# Exploring a nanobody interface with a single-stranded DNA-binding protein

The target is a single-stranded DNA-binding protein from a Chloroflexota bacterium, and the binder is a nanobody.

Target sequence: MAYYVKTIFIGYLGKDAELSVTSSDNEFVKFSVAVNDRNGKTTWYNCMMRQSKYAKSVMPYLVKGKQVLVEGSLSASAYVDKSGEPRVSLTVWVDSVTLLGASHTRDIETDAIEFDEDNNYEYPF

Starting nanobody: QVQLQESGGGLVQPGGSLRLSCAASGTTVSKTLLGWYRQAPGKERELVASILSSGNTKYAESVEGRFTISRDNVKNTLYLQMNSLKPEDTAMYYCRDHYYDSWGQGTQVTVSS

The site spans target E18 to E27, mostly strand, along with K56 and M59 in a helical region. The strands offer acidic side chains (E18, D25, E27), nonpolar ones (L19, V21) and the hydroxyls of S20 and T22. Numbering is sequential along each chain, rather than by an antibody scheme.

All structures and binding outcomes here are predictions from computer models, not measurements. Each design is built on and compared with the current lead, initially the starting nanobody. Substitutions are always in the binder.

## Design 1: L33N/S50T/L52F

Q: Binder L33 in CDR1 rests on target L19, S20 and V21. In CDR2, S50 grazes V21 and L52 lies against E18 and S20. What does L33N/S50T/L52F do?

A: Predicted binding is sharply reduced, and no reliable pose emerges. Asparagine may be too polar for L19 and V21, though either other substitution could contribute.

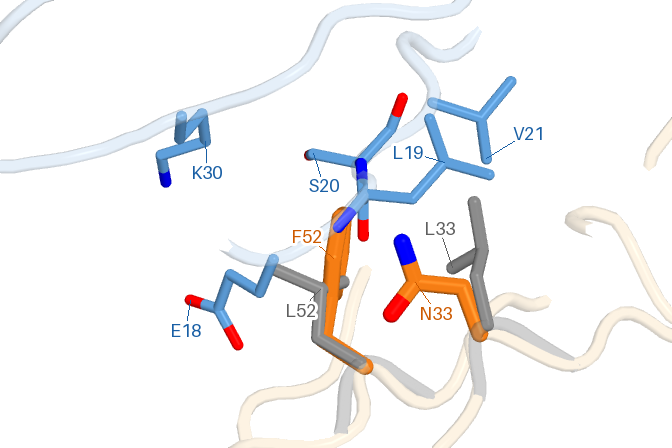
L52F and L33N overlaid on the lead's pose near target E18 to V21, with old side chains gray, new ones orange and target residues blue. Here and below, any dashes link polar atoms that lie close in one sampled model; the text goes by what most predictions agree on, which may be fewer bonds.

## Design 2: S53T/S54D

Q: The CDR2 serines S53 and S54 both hydrogen-bond to target E18. How does S53T/S54D fare?

A: It is strongly disfavored by the calculation. The placement becomes uncertain, perhaps because changing both serines disturbs the loop's hold on E18.

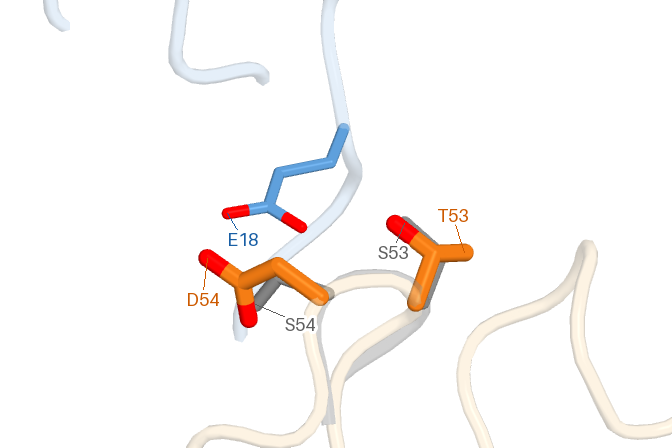
S54D and S53T overlaid on the lead's pose beside target E18.

## Design 3: L52T/H98V

Q: Binder L52 touches target E18 and S20, while H98 in CDR3 lies on V21 and E27 and hydrogen-bonds to E27. What follows from L52T/H98V?

A: The pair is predicted to diminish binding greatly, leaving no dependable pose. These shorter, branched side chains may fail to reach the strands.

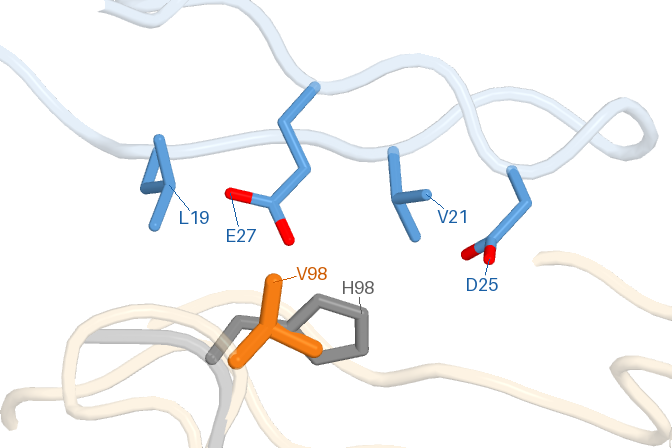
H98V overlaid on the lead's pose near target V21 and E27.

## Design 4: S53N/S54D/H98Y

Q: Binder S53 and S54 bond to target E18, and H98 to E27. What happens with S53N/S54D/H98Y?

A: Predicted binding is much reduced, with no settled arrangement. Hydrogen-bonding partners for both glutamates change at once, so the cause cannot be narrowed down.

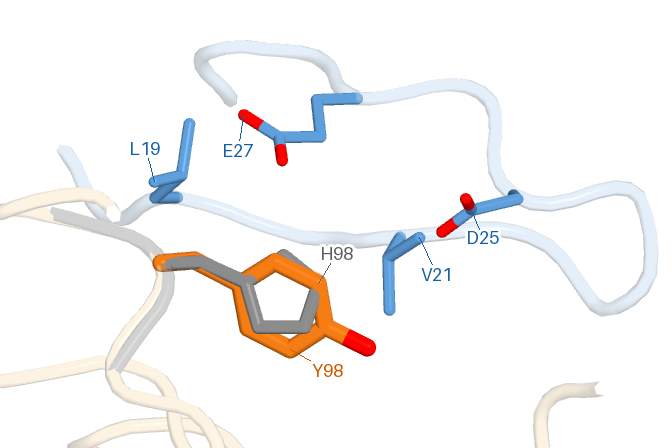
H98Y overlaid on the lead's pose near target V21 and E27.

## Design 5: L33Y/Y99G

Q: Binder L33 covers target L19 to V21, and Y99 in CDR3 leans on M59. How does L33Y/Y99G compare?

A: The calculation heavily disfavors it and cannot place it reliably. Tyrosine may crowd the strand, while glycine leaves no side chain to meet M59.

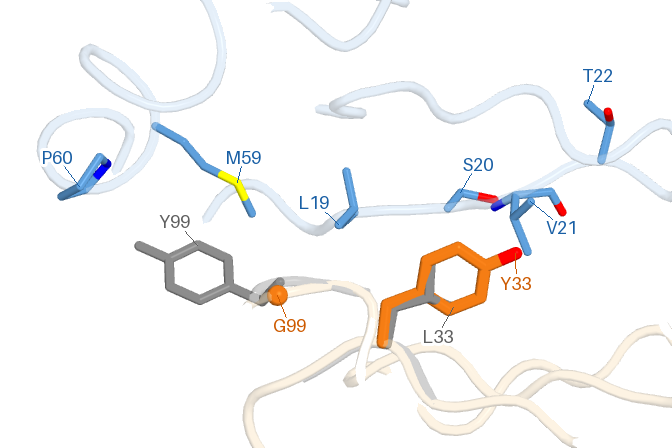
L33Y and Y99G overlaid on the lead's pose near target L19 to V21 and M59.

## Design 6: S54H/H98N

Q: Binder S54 bonds to target E18, and H98 contacts V21 and E27. What is the effect of S54H/H98N?

A: Predicted binding is greatly reduced, and the pose is unresolved. Both newcomers can donate hydrogen bonds, but asparagine lacks the ring surface that may matter against V21.

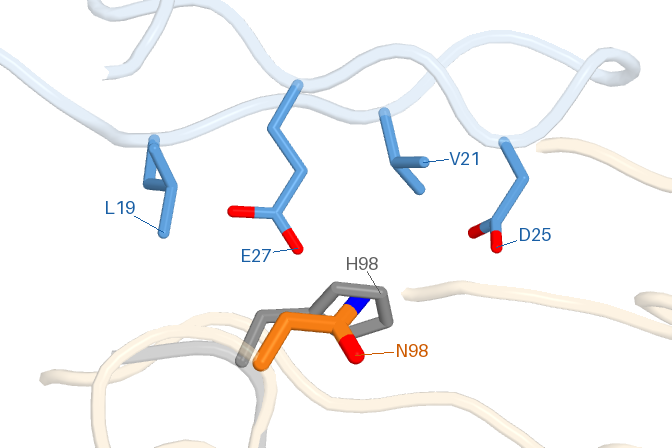
H98N overlaid on the lead's pose near target V21 and E27.

## Design 7: H98F/Y99L

Q: Binder H98 sits on target V21 and bonds to E27, while Y99 touches M59. What does H98F/Y99L bring?

A: Predicted binding is improved, and this becomes the current lead. F98 still lies on V21 and E27, without the hydrogen bond, and L99 meets L19 instead of M59. In the binder's framework, L47 gains contact with target D25, while CDR3's R96 loses its salt bridge to D25. Better nonpolar packing plausibly outweighs the lost polar bonds, though neither substitution can take sole credit.

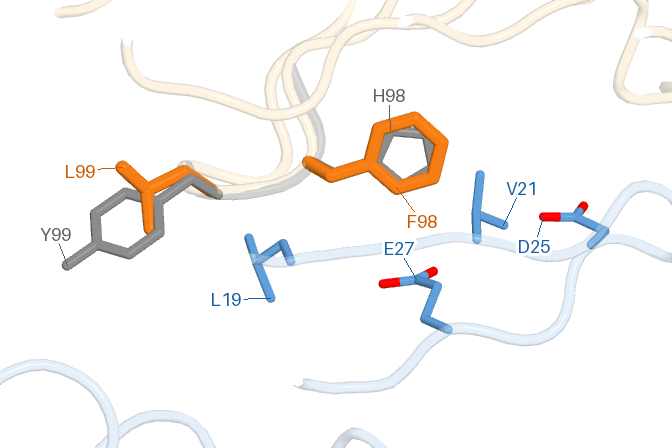
H98F and Y99L near target L19, V21 and E27, with the old binder overlaid on the new pose.

## Design 8: L33A/S53A/S54F

Q: Binder L33 rests on target L19 to V21, and S53 and S54 bond to E18. Where does L33A/S53A/S54F lead?

A: It is predicted to diminish binding severely, and no trustworthy pose results. Shrinking the leucine and removing both hydroxyls probably weakens two neighboring contact areas.

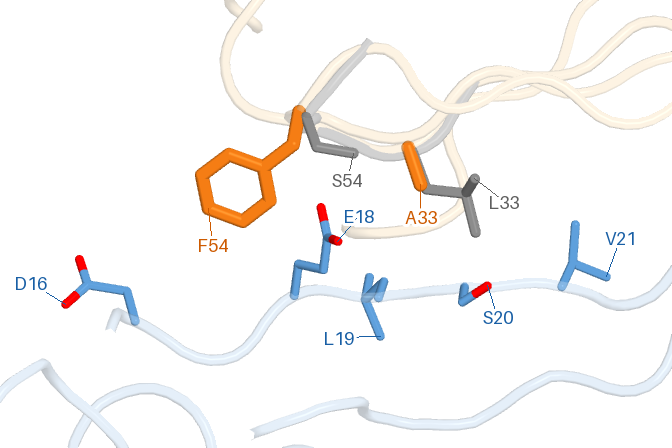
S54F and L33A overlaid on the lead's pose near target E18 to V21.

## Design 9: L52N/F98K

Q: Binder L52 lies against target E18 and S20, and F98 against V21 and E27. How does L52N/F98K perform?

A: It is strongly disfavored by the calculation, with an uncertain pose. Lysine could in principle pair with E27, but it may be a poor replacement for a flat ring over V21. Asparagine may also cover less of the strand.

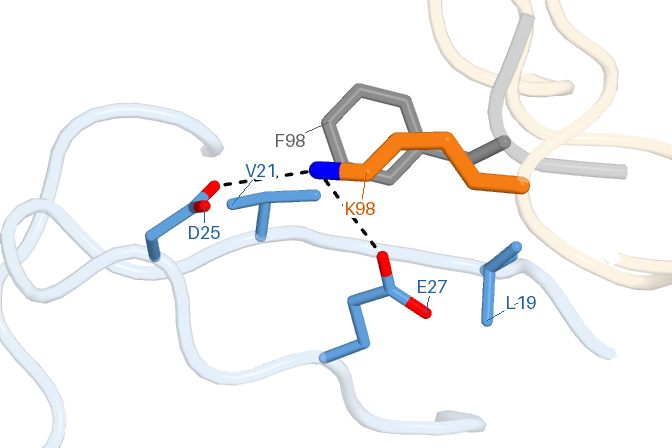
F98K near target V21, D25 and E27.

## Design 10: S53G/S54A

Q: The binder's S53 and S54 hydrogen-bond to target E18. What comes of S53G/S54A?

A: Predicted binding is steeply reduced, without a convincing pose. Neither replacement adds bulk, so lost hydroxyls or a looser loop are likelier causes than crowding.

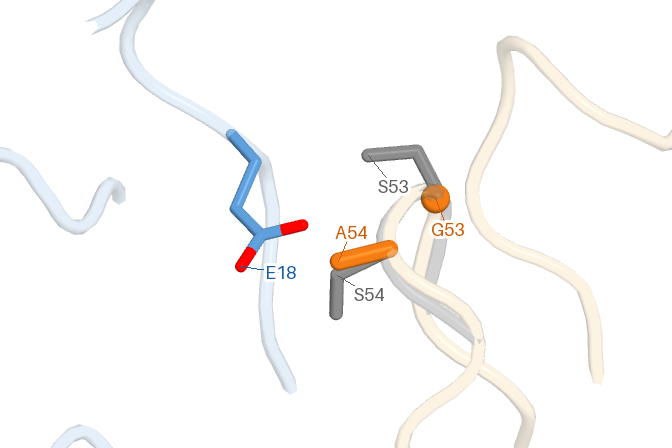
S54A and S53G overlaid on the lead's pose beside target E18.

## Design 11: L52F/T57I/Y100R

Q: Binder L52 touches target E18 and S20, whereas T57 in CDR2 and Y100 in CDR3 make no lasting contact. What does L52F/T57I/Y100R change?

A: The set is predicted to diminish binding markedly, and its placement is unreliable. As in design 1, phenylalanine may fit poorly at 52, but indirect effects of the other substitutions remain possible.

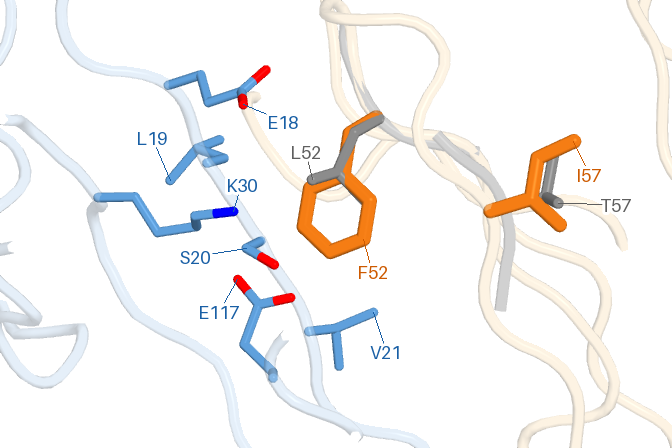
L52F and T57I overlaid on the lead's pose near target E18 to V21 and K30.

## Design 12: S54E/L99V

Q: Binder S54 bonds to target E18, and L99 rests on L19. How is S54E/L99V judged?

A: The calculation disfavors it by a wide margin and finds no firm pose. Valine may fall short of L19, and the long glutamate may be awkward beside E18.

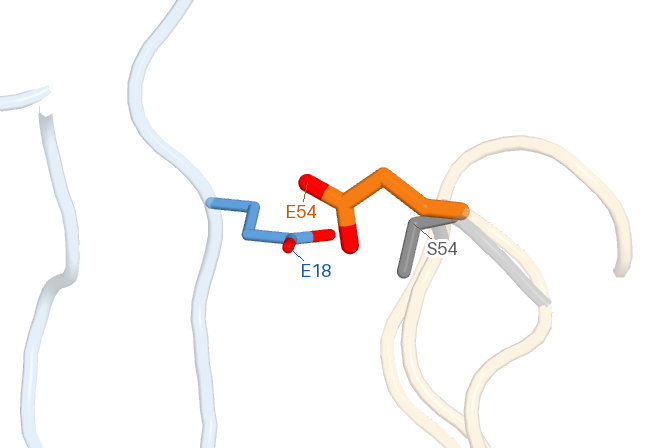
S54E overlaid on the lead's pose beside target E18.

## Design 13: S50A/L52H/S54D

Q: Binder S50 skims target V21, L52 lies on E18 and S20, and S54 bonds to E18. What results from S50A/L52H/S54D?

A: The trio is predicted to boost binding and becomes the current lead, with H98F/Y99L retained. H52 rests on S20 and hydrogen-bonds to both S20 and the backbone of V21. A50 still only skims V21, and D54 makes no lasting contact. Binder D101 gains a salt bridge to target K56, while binder K58 loses its bond to S20.

Histidine's ring nitrogens seem well suited to the polar strand edge, although its effect is not isolated. S54D also appeared in designs 2 and 4, so it is evidently tolerable in some combinations.

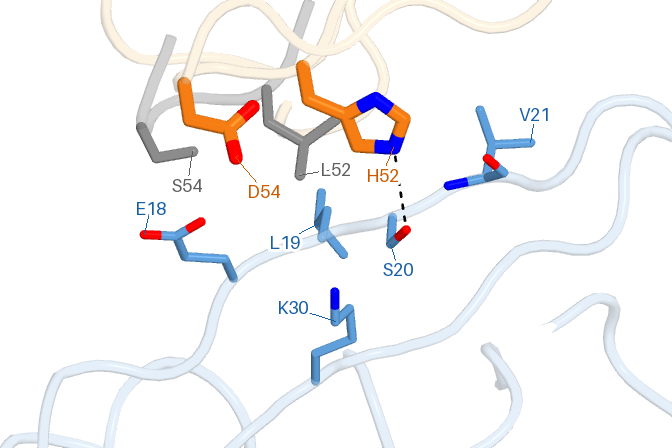
L52H and S54D near target E18, S20 and V21.

## Design 14: L33F/F98Y

Q: Binder L33 covers target L19 to V21, and F98 covers V21 and E27. What happens under L33F/F98Y?

A: Predicted binding is drastically reduced, with no credible pose. Both side chains grow, and the shared space around V21 may not accommodate a new ring or an extra hydroxyl.

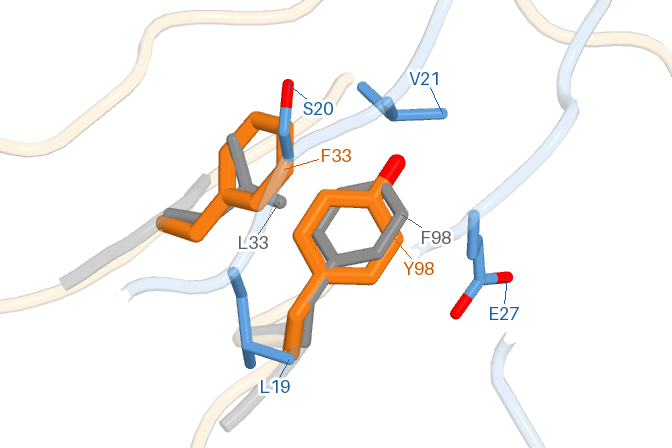
L33F and F98Y overlaid on the lead's pose near target L19, V21 and E27.

## Design 15: Y59H/R96N

Q: Binder Y59 in CDR2 brushes target S23, and R96 forms a salt bridge with E27. How does Y59H/R96N turn out?

A: It is heavily disfavored by the calculation, and the pose is indeterminate. Short, neutral asparagine cannot supply the salt bridge, which seems a likelier cause than altering the marginal Y59 contact.

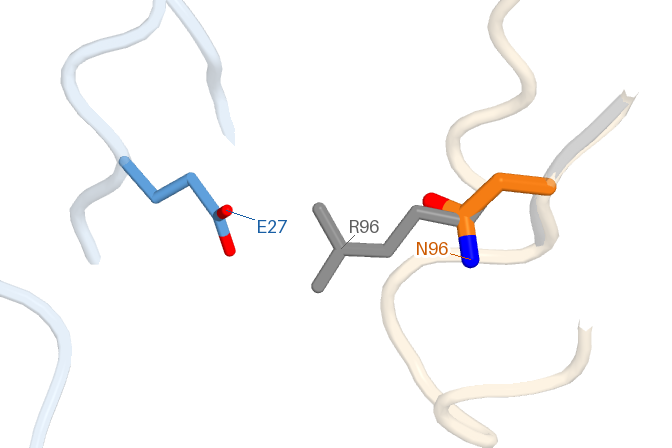
R96N overlaid on the lead's pose beside target E27.

## Design 16: L99Y/Y100E

Q: Binder L99 rests on target L19, and Y100 has no persistent contact. What is the result of L99Y/Y100E?

A: The pair is favored by the calculation, so both substitutions join the current lead. The restored Y99 lies on L19 and M59 and hydrogen-bonds to the L19 backbone, a bond absent from the starting design. Tyrosine's combination of ring and hydroxyl probably suits this spot. E100 makes no steady contact, so any contribution from it is unexplained.

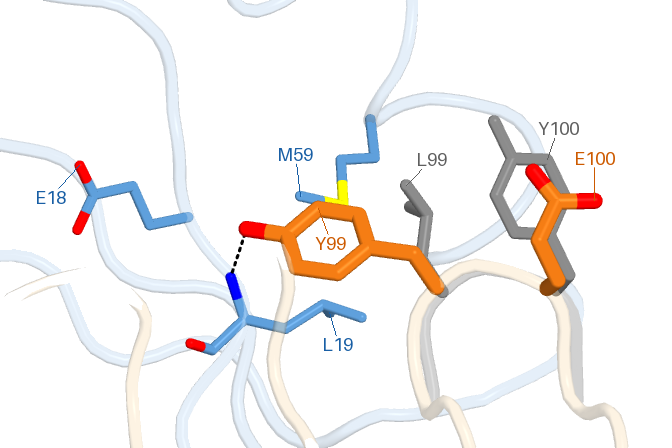
L99Y and Y100E near target L19 and M59.

## Design 17: A50E/H52N/R96M

Q: Binder A50 grazes target V21, H52 bonds to S20 and V21, and R96 pairs with E27. What does A50E/H52N/R96M do?

A: Predicted binding is sharply reduced, and no clear pose remains. Methionine removes the charge pairing, asparagine may not reproduce histidine's geometry, and glutamate brings charge near nonpolar V21. Any of these could be responsible.

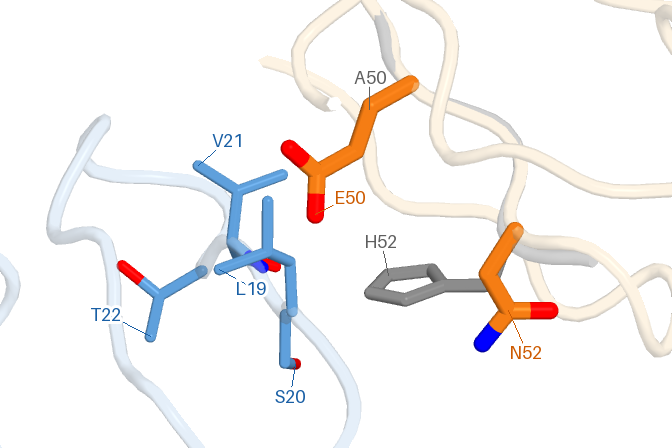
H52N and A50E overlaid on the lead's pose near target S20 and V21.

## Design 18: A50L/Y59R

Q: Binder A50 and Y59 make only glancing contact with target V21 and S23, respectively. How does A50L/Y59R fare?

A: It is predicted to diminish binding substantially. L50 now presses on V21, while R59 still just brushes S23. Binder L47 gains contact with S23, and K58 bonds to the V21 backbone. However, binder L33 and H52 both lose their packing on S20, and H52 loses its hydrogen bond there too. The larger leucine may pry its neighbors off the strand, gaining one contact at the expense of more useful ones.

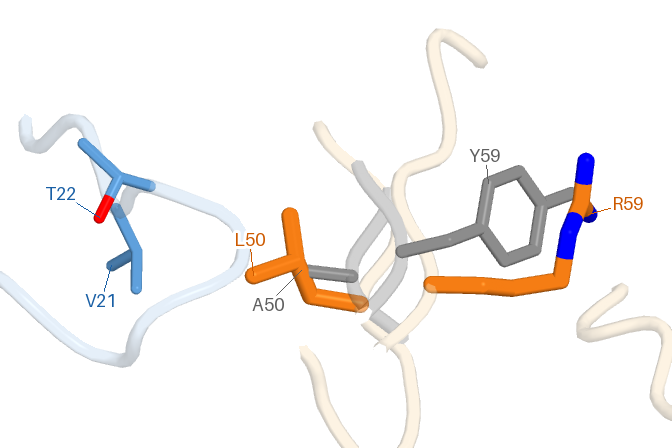
A50L and Y59R near target V21 and T22.

## Design 19: L33G/A50F/Y99M

Q: Binder L33 covers target L19 to V21, A50 skims V21, and Y99 touches M59 and bonds to L19. What follows from L33G/A50F/Y99M?

A: The calculation strongly disfavors it and yields no dependable pose. Glycine removes packing surface, phenylalanine may crowd V21, and methionine lacks tyrosine's hydroxyl.

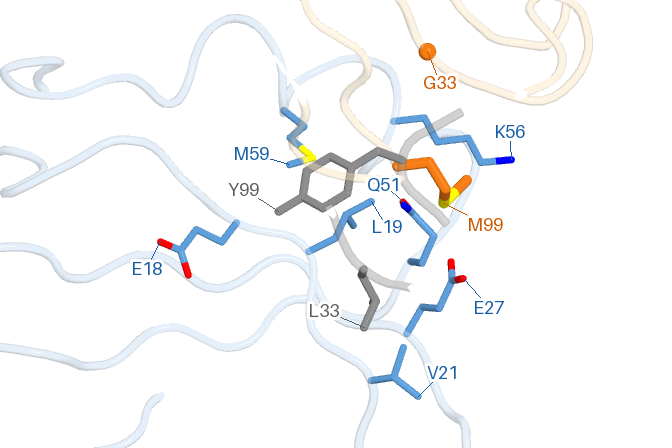
Y99M and L33G near target L19, V21 and M59.

## The resulting nanobody

Design 16 is the best overall, with a confidently modelled interface and predicted binding greatly improved over the start. It carries S50A/L52H/S54D/H98F/Y100E, with position 99 back at tyrosine.

Final sequence: QVQLQESGGGLVQPGGSLRLSCAASGTTVSKTLLGWYRQAPGKERELVAAIHSDGNTKYAESVEGRFTISRDNVKNTLYLQMNSLKPEDTAMYYCRDFYEDSWGQGTQVTVSS

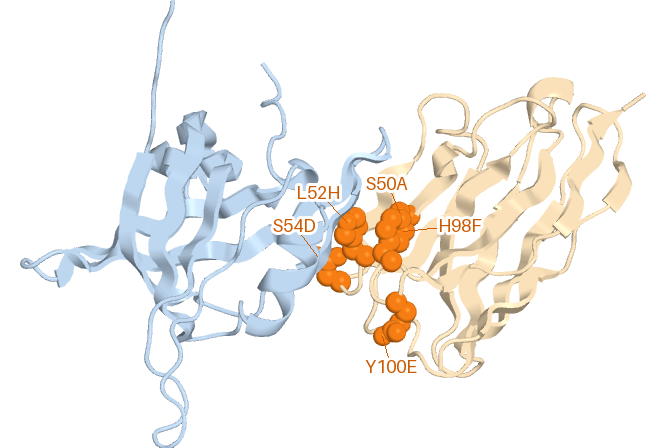
The final complex, with the target pale blue, the binder pale orange and side chains that differ from the start shown as orange spheres.

## What this target wants from a binder

The predictions favor close coverage of target L19 to V21, supported by hydrogen bonds to the strand edge. Binder position 33 appears to need a medium aliphatic side chain: every design replacing leucine is disfavored. Histidine at 52 bonds to S20 and the V21 backbone, phenylalanine at 98 covers V21 and E27, and tyrosine at 99 spans L19 and M59 while bonding to the L19 backbone.

Around this core, the models favor arginine at binder 96 for its salt bridge to target E27. The framework also contributes, with Y37 hydrogen-bonding to target D25 and L47 resting against it, while CDR2's K58 touches T22.

The predictions argue against anything larger than serine or alanine at binder 50, against replacing S53, and against small, charged or hydroxyl-bearing side chains at 98. Aspartate at 54 and glutamate at 100 are tolerated without steady contacts. Because every design combines substitutions, these preferences are inferences about individual positions rather than isolated effects.